A tyrosine on a helix of the target, a bacterial BRCT domain-containing protein, lies at the center of the site, with hydrophobic and charged neighbors around it. The binder is an antibody Fv. All structures are models, and every gain, loss or absence of change is estimated by computation rather than measured.

Target sequence: MNIRIQNFGENLLNRPSGREAFLMAKAYIFKDIKPTEEIVLDFEEIKVMTPSWLDEFITGIKTEFNNELKYINTENPSVSASLKTILV

Starting design: VH: QVQLVQSGAEVKKPGSSVKVSCKASGGTSNKVQYSWVRQAPGQGLEYLGYIIPFLDVINYNEKFKGRVTITADKSTSTAYMELSSLRSEDTAVYYCARSERTRERGRFYKEVWGQGTMVTVSS VL: DVVMTQSPLSLPVTLGQPASISCRSSQSLVDDDGITLLNWFQQRPGQSPRRLIYKASTRASGVPDRFSGSGSGTDFTLKISRVEAEDVGVYYCMQSLTDDWTFGQGTKLEIK

Backbone model:
């Protein structure tokens, strides 16, 4: 399952919007996810993101789903820094 | 205020396809869901599917078994519903609805409806 | 599929009097987060449907407060406290818990 993070749009900067993005994904993206599916987070075209936004989104996934997470197109400096902050 | 204008009435033969458009005007957001519902003459409402374009999410009612295709063009704020292999029982008014999120639970409840499109399938 | 059963199917009411419409689902409409995914729609004669109630009891924007929804699990009620002439039409309940949304048969509200 591939999730384009840019689809959550223009506000990737704070915890409340990260939580809202997770709730939308839970309702509409993950609704039929199979336990064996890999969740691929795709950061293509991200201009700016914060650790707080990403932490809420990923914590939501890890709290409610056992699927493996994969991260692609993480070359943007704010994306790379946010991932390093959260995954440590 | 958001307004939805649907394409005009159509008369179709069995086995053909119809594509109904639903254009939004006056909207301020592309963070929306488009839903499709139909109503046969003198009958109740029947769900066809929805699309959430900004999330790349599409959901179809299983009853239509791959006969329905729902698309959207974000640049023109237009949703489309195509129904193939038409039968006489597909004669109905087809409605679209455009919904925005409420403040709660990541769901879309604040909506407006199109005027409906009559599709008549006659042999 | 979740079967939605409305009663009555026809509801004649005197202006200014209350009206009550029942809807029953074949299974619970409560999701994993405790949210009840039951909706009510109004369709006035010759018009498109309009959402009145979502989450069983929350009025949609612009819906008069004479409309109220109640119930949980499988049994739901739409009430109109004082019926007005503009309330004539067909009322549908709809479940949105499953991917295949289903409507009740409709209740036609008429003025006596």
């Amino acid at each position: 399952m591939n999730i384009r993070i840019q689809n959550f749009g223009e506000n990737l900067l704070n915890r409340p919007s990260g939580r809202e993005a997770f709730l939308m994904a839970k309702a509409y993206i993950f609704k039929d996810i199979k336990p064996t599916e890999e969740i691929v987070l795709d950061f293509e075209e991200i201009k700016v993101m914060t650790p707080s936004w990403l932490d809420e989104f990923i914590t939501g996934i890890k709290t409610e789903f056992n699927n493996e997470l994969k991260y692609i197109n993480t070359e943007n400096p704010s994306v790379s820094a946010s991932l390093k902050t959260i995954l440590v | 205020q958001v307004q939805l204008v649907q394409s005009g009435a159509e008369v179709k033969k069995p086995g053909s396809s119809v594509k109904v458009s639903c254009k939004a005007s006056g909207g301020t957001s592309n963070k929306v869901q488009y839903s499709w519902v139909r109503q046969a003459p003198g009958q109740g409402l029947e769900y066809l599917g929805y699309i959430i374009p900004f999330l790349d999410v599409i959901n179809y009612n299983e009853k239509f078994k791959g006969r329905v295709t729902i698309t959207a063009d974000k640049s023109t704020s237009t949703a489309y519903m195509e129904l193939s292999s038409l039968r006489s029982e597909d004669t109905a008014v087809y409605y679209c609805a455009r919904s925005e999120r409420t403040r709660e639970r990541g769901r879309f409840y604040k909506e407006v409806w199109g005027q409906g499109t009559m599709v008549t399938v006659s042999s | 599929d979740v079967v939605m059963t409305q009663s009555p199917l026809s509801l004649p009411v005197t202006l200014g009097q209350p009206a009550s419409i029942s809807c029953r689902s074949s299974q619970s409409l409560v999701d994993d987060d405790g949210i009840t995914l039951l909706n009510w729609f109004q369709q006035r004669p010759g018009q498109s449907p309009r959402r009145l109630i979502y989450k069983a009891s929350t009025r949609a924007s612009g819906v008069p407060d004479r409309f109220s929804g109640s119930g949980s699990g499988t049994d739901f009620t739409l009430k109109i406290s004082r019926v007005e002439a503009e309330d004539v039409g067909v009322y549908y309940c709809m479940q949105s818990l499953t991917d295949d949304w289903t409507f009740g048969q409709g209740t036609k509200l008429e003025i006596k």

Binder residues carry H: for the heavy chain or L: for the light chain, numbered sequentially along each; target residues have no prefix. At the start, the central tyrosine, Tyr28, is surrounded by H:Tyr50, H:Ile52 and H:Val57 of CDR-H2 and H:Phe108 of CDR-H3. H:Leu55 rests against Phe8, and H:Asp56 hydrogen-bonds to Asn7. Salt bridges join H:Arg101 to Glu20, L:Asp33 to Lys26 and L:Asp99 to Lys31.

## Round 1: H:R101K

The swap H:R101K is computed to be neutral, so the starting design remains the running best. Lysine reproduces what arginine does at this CDR-H3 position, pairing its charge with Glu20 and lying against Met24.

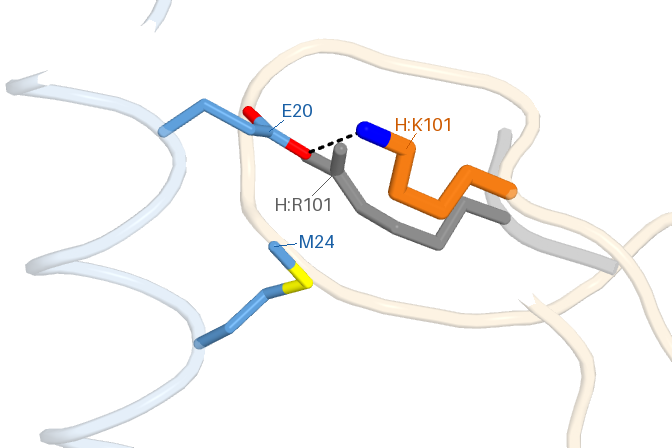
H:R101K beside Glu20 and Met24, with the old side chain gray, the new one orange and target residues blue. Throughout, dashed lines are the polar contacts of just the one model drawn; a bond that most other predictions lack is treated as absent in the text.

## Round 2: H:R101S

At the same position, H:R101S is computed to be favorable and enters the running best. Serine exchanges the Glu20 salt bridge for a hydrogen bond and gives up the contact with Met24. Since it outranks both long, basic residues, a compact polar group may fit the loop better.

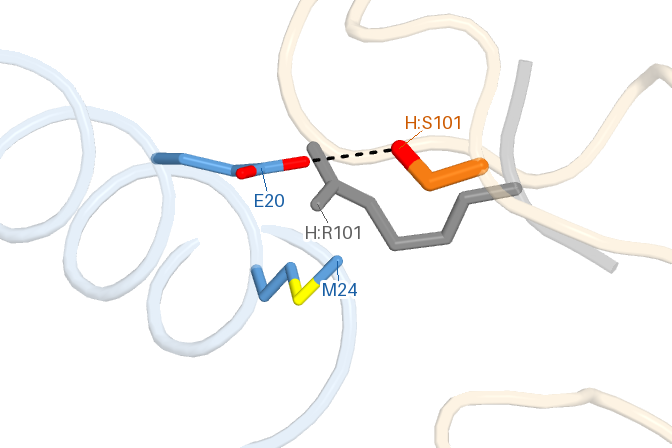
H:R101S with Glu20 and Met24.

## Round 3: H:F108W

H:F108W is computed to be unfavorable and is dropped. Phenylalanine lies against Met24 and Tyr28, whereas tryptophan finds no lasting contact. The pose shifts: H:Tyr50 and H:Val57 leave Tyr28, while H:Leu55, H:Ser101 and the H:Thr102 backbone meet it. The larger ring probably cannot fit the original arrangement.

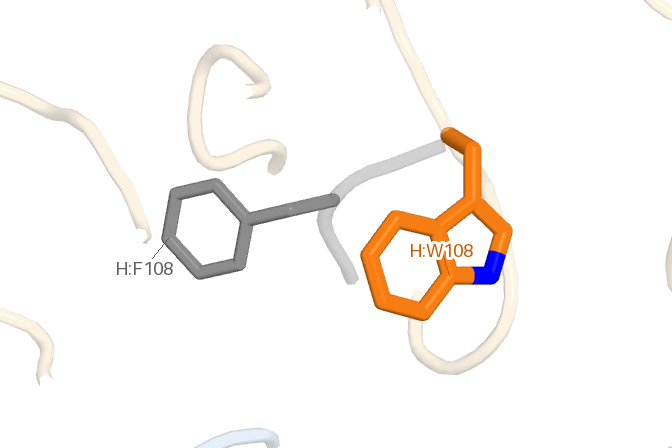
H:F108W, with the old binder laid onto the new pose and no target residue close enough to draw.

## Round 4: H:L55I

In CDR-H2, H:L55I is computed to be unfavorable, and leucine stays. Isoleucine keeps the contact with Phe8 and adds Met24 and Ile29, so the contacts do not explain the loss. Branching next to the backbone may suit this loop poorly.

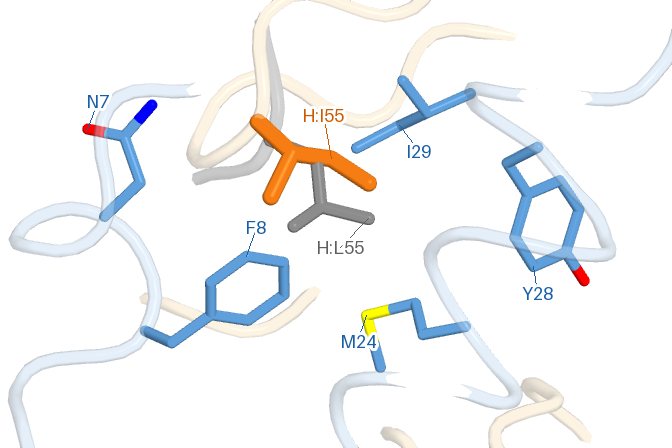
H:L55I among Asn7, Phe8, Met24, Tyr28 and Ile29.

## Round 5: L:D99N

The CDR-L3 swap L:D99N makes no appreciable computed difference and is not kept. Aspartate pairs with Lys31 but sits near the like charge of Asp32. Asparagine still touches Lys31 and hydrogen-bonds to Asp32, so the lost salt bridge and the relieved repulsion plausibly cancel.

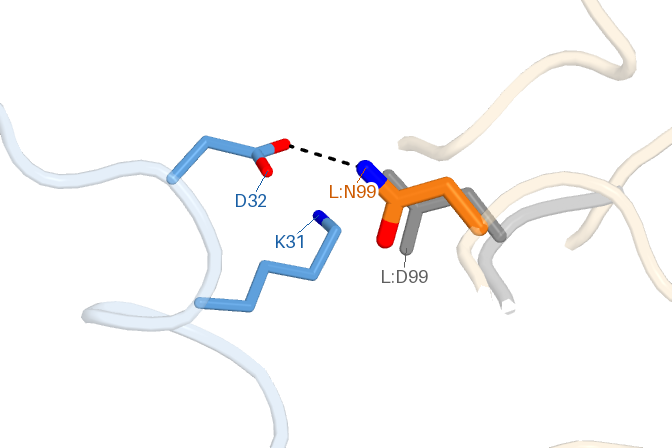
L:D99N beside the target's Lys31 and Asp32.

## Round 6: H:K31N

H:K31N, in CDR-H1, is computed to be favorable and is carried forward. Lysine hydrogen-bonds to the Phe8 backbone, while asparagine only grazes Glu10 and Met24. The benefit may be indirect: H:Leu55 reaches Tyr28, H:Arg103 bonds to Ser17 and H:Arg105 meets Leu23, although H:Ser101 loses its bond to Glu20.

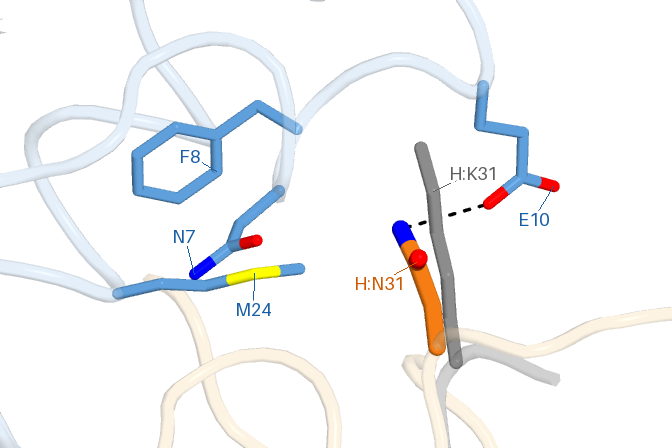
H:K31N with Asn7, Phe8, Glu10 and Met24.

## Round 7: H:R105F

The computed effect of H:R105F is neutral, leaving the running best unchanged. This CDR-H3 arginine leans on Leu23 but brings positive charge close to Arg19 and Lys26. Phenylalanine removes that conflict yet hardly reaches Leu23, perhaps an even trade.

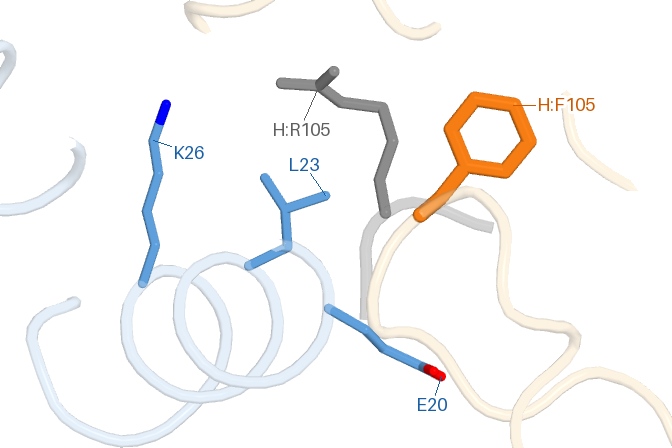
H:R105F near Glu20, Leu23 and Lys26.

## Round 8: H:G106K

One residue along, H:G106K is computed to be strongly unfavorable and is discarded. Glycine comes close enough to Glu20 for a backbone hydrogen bond. With lysine the complex cannot be modelled reliably, so a lack of room for the side chain is only an inference.

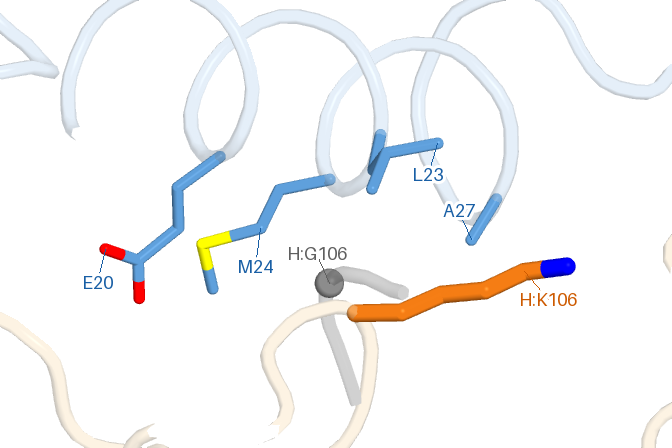
H:G106K with Glu20, Leu23, Met24 and Ala27.

## Round 9: H:F108L

H:F108L is also computed to be strongly unfavorable, and phenylalanine is retained. Its ring sits against Tyr28, a pairing that the smaller, nonaromatic leucine may be unable to match. The variant yields no trustworthy pose from which to read new contacts.

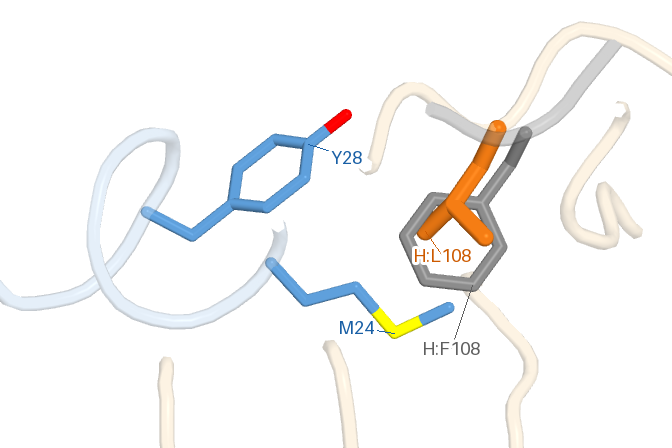
H:F108L beside Met24 and Tyr28.

## Round 10: H:R107Q

For H:R107Q the computed result is strongly unfavorable, so arginine stays. It only brushes Ala27 and Tyr28, and glutamine only Tyr28. Nearby, the H:Gly106 backbone gains a bond to Tyr28 and H:Arg103 loses its bond to Ser17. CDR-H3 seems to rearrange, but these contacts do not account for so large a loss.

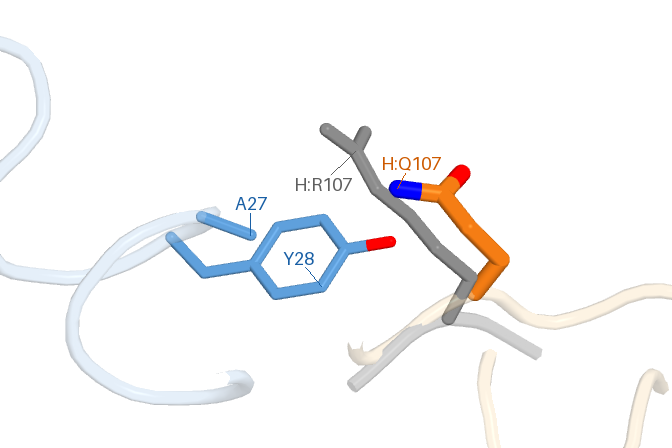
H:R107Q next to Ala27 and Tyr28.

## Round 11: H:Q33G

Removing a CDR-H1 side chain with H:Q33G is computed to be strongly unfavorable, and the swap is rejected. Glutamine lightly touches Tyr28; glycine makes no lasting contact, and the bond from H:Arg103 to Ser17 disappears. With so little direct contact at stake, glutamine may serve mainly to support the neighboring loops.

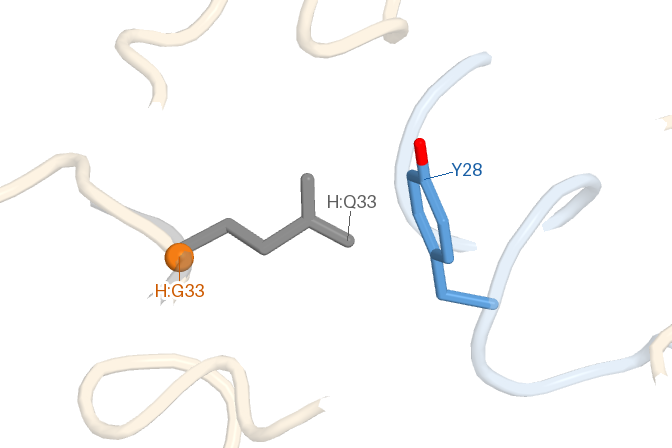
H:Q33G with Tyr28.

## Round 12: H:R105D

The charge reversal H:R105D is computed to be favorable and joins the running best. Aspartate only skims Leu23 but ends the repulsion from Arg19 and Lys26. H:Ser101 regains its bond to Glu20 and H:Arg107 settles against Ala27 and Tyr28, while H:Arg103 and H:Gly106 lose their hydrogen bonds to the target. Phenylalanine also removes the positive charge, without benefit, which suggests that negative charge itself helps near this basic patch, even without a salt bridge.

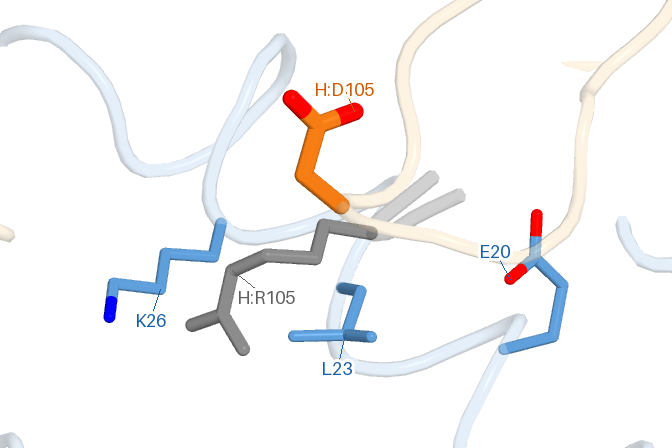
H:R105D near Glu20, Leu23 and Lys26.

## Round 13: H:G106M

H:G106M is computed to be strongly unfavorable and is set aside. Glycine now lightly touches Glu20, Leu23, Met24 and Tyr28. Methionine presses against Glu20, Leu23 and Met24, but H:Tyr50 and H:Val57 lose Tyr28, and H:Ser101 loses its bond to Glu20. The added side chain appears to act as a wedge.

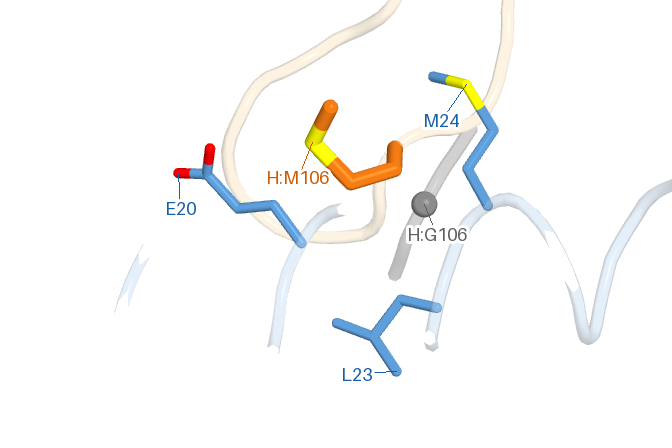
H:G106M with Glu20, Leu23 and Met24.

## Round 14: H:G106W

The bulkier H:G106W is likewise computed to be strongly unfavorable, and glycine remains. Tryptophan lies across Glu20, Leu23, Met24 and Ala27, at the expense of the H:Ser101 hydrogen bond and the hold of H:Arg107 on Ala27 and Tyr28. Together with lysine and methionine, it suggests that bulk here disturbs the loop's close approach.

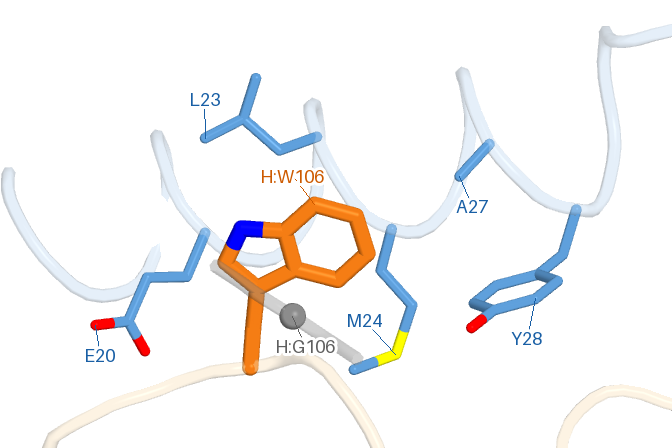
H:G106W among Glu20, Leu23, Met24, Ala27 and Tyr28, with the old binder laid onto the new pose.

## Round 15: H:I52F

Back in CDR-H2, H:I52F is computed to be strongly unfavorable and is not adopted. Phenylalanine contacts Tyr28 as isoleucine does, but H:Tyr50 and H:Val57 no longer reach it. The larger residue probably keeps its own contact by crowding out its neighbors.

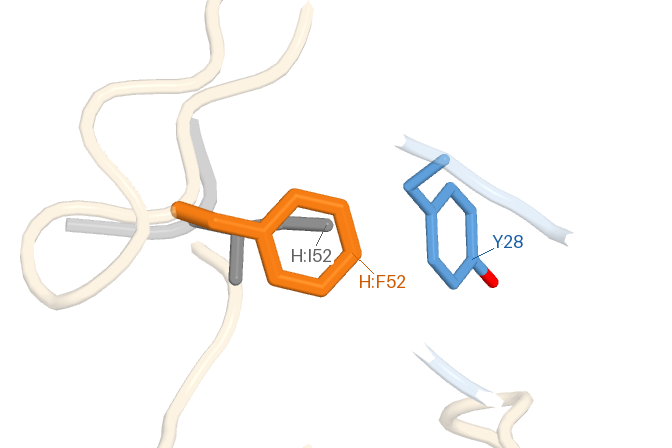
H:I52F beside Tyr28.

## Round 16: H:F54Y

Adding a hydroxyl through H:F54Y is computed to be strongly unfavorable, so the running best stands. Phenylalanine rests on Met24, whereas tyrosine merely grazes Asn7. H:Phe108 also loses Met24, although H:Asn31 moves against it. The polar group seems poorly suited to this hydrophobic spot.

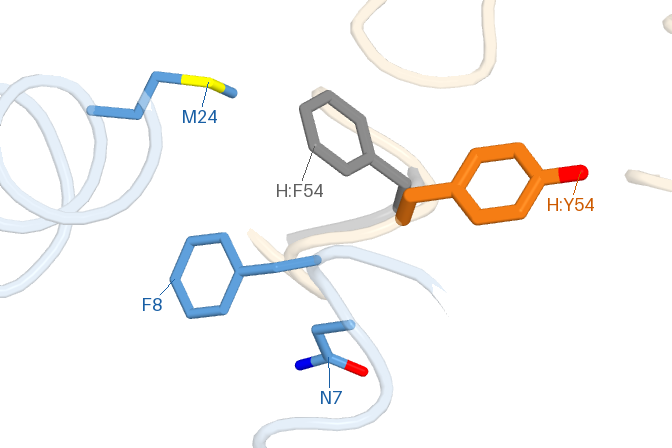
H:F54Y with Asn7, Phe8 and Met24.

## Round 17: H:F108L

Repeated with H:Asp105 now present, H:F108L is computed to be unfavorable and is again dropped. Leucine contacts Tyr28 and adds a backbone hydrogen bond to it, but lacks phenylalanine's contact with Met24, and H:Tyr50 leaves Tyr28. Since tryptophan also ranks lower, phenylalanine's particular size and shape appear to matter.

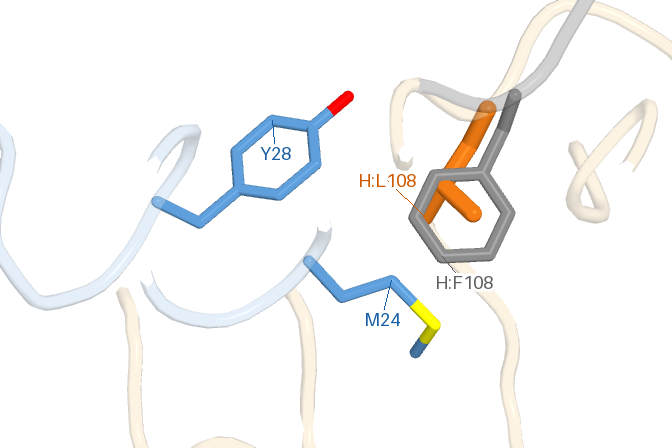
H:F108L with Met24 and Tyr28.

## Round 18: L:D32S

L:D32S is computed to be neutral and is not carried forward. Neither aspartate nor serine makes a persistent target contact from this CDR-L1 position, consistent with the lack of effect.

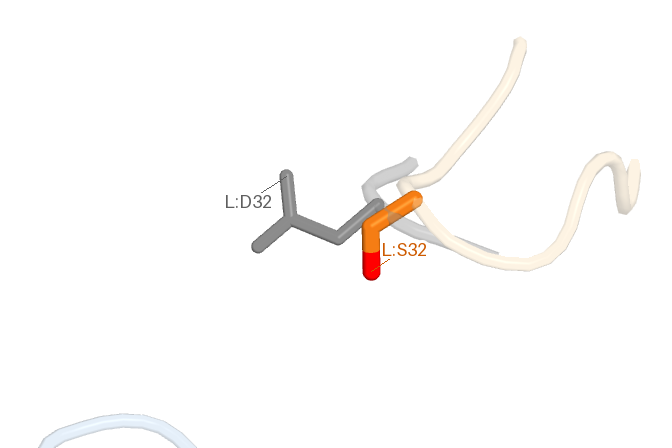
L:D32S, with no target residue close enough to draw.

## The final design and its site

The best design overall carries H:K31N+H:R101S+H:R105D. Relative to the start it is computed to be strongly favorable, and its interface is predicted with confidence.

Final design: VH: QVQLVQSGAEVKKPGSSVKVSCKASGGTSNNVQYSWVRQAPGQGLEYLGYIIPFLDVINYNEKFKGRVTITADKSTSTAYMELSSLRSEDTAVYYCARSESTREDGRFYKEVWGQGTMVTVSS VL: DVVMTQSPLSLPVTLGQPASISCRSSQSLVDDDGITLLNWFQQRPGQSPRRLIYKASTRASGVPDRFSGSGSGTDFTLKISRVEAEDVGVYYCMQSLTDDWTFGQGTKLEIK

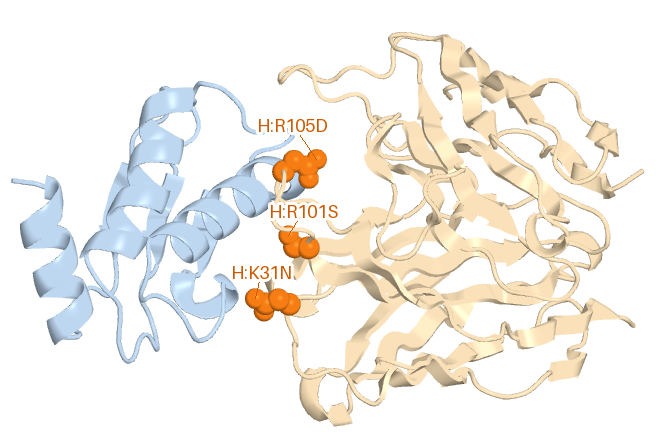
The final complex, with the target pale blue, the binder pale orange and side chains that differ from the start as orange spheres.

The predictions favor a closely fitted, largely hydrophobic surface over Tyr28 and Met24. H:Tyr50, H:Ile52, H:Leu55, H:Val57 and H:Arg107 surround the tyrosine, H:Phe54 covers the methionine, and H:Phe108 spans both. Among the residues compared, they prefer isoleucine at H:52, leucine at H:55 and phenylalanine at H:54 and H:108, along with glutamine at H:33, glycine at H:106 and arginine at H:107.

Around this core, the models favor short polar side chains over long basic ones at H:31 and H:101, and an acidic one at H:105. H:Asp56 and L:Asp33 keep their untested links to Asn7 and Lys26, while L:99 accepts aspartate or asparagine. The changes to avoid are added bulk at H:52, H:106 or H:108, a hydroxyl at H:54 and loss of the ring at H:108. A side chain that gains contacts of its own is still disfavored when it displaces its neighbors from Tyr28.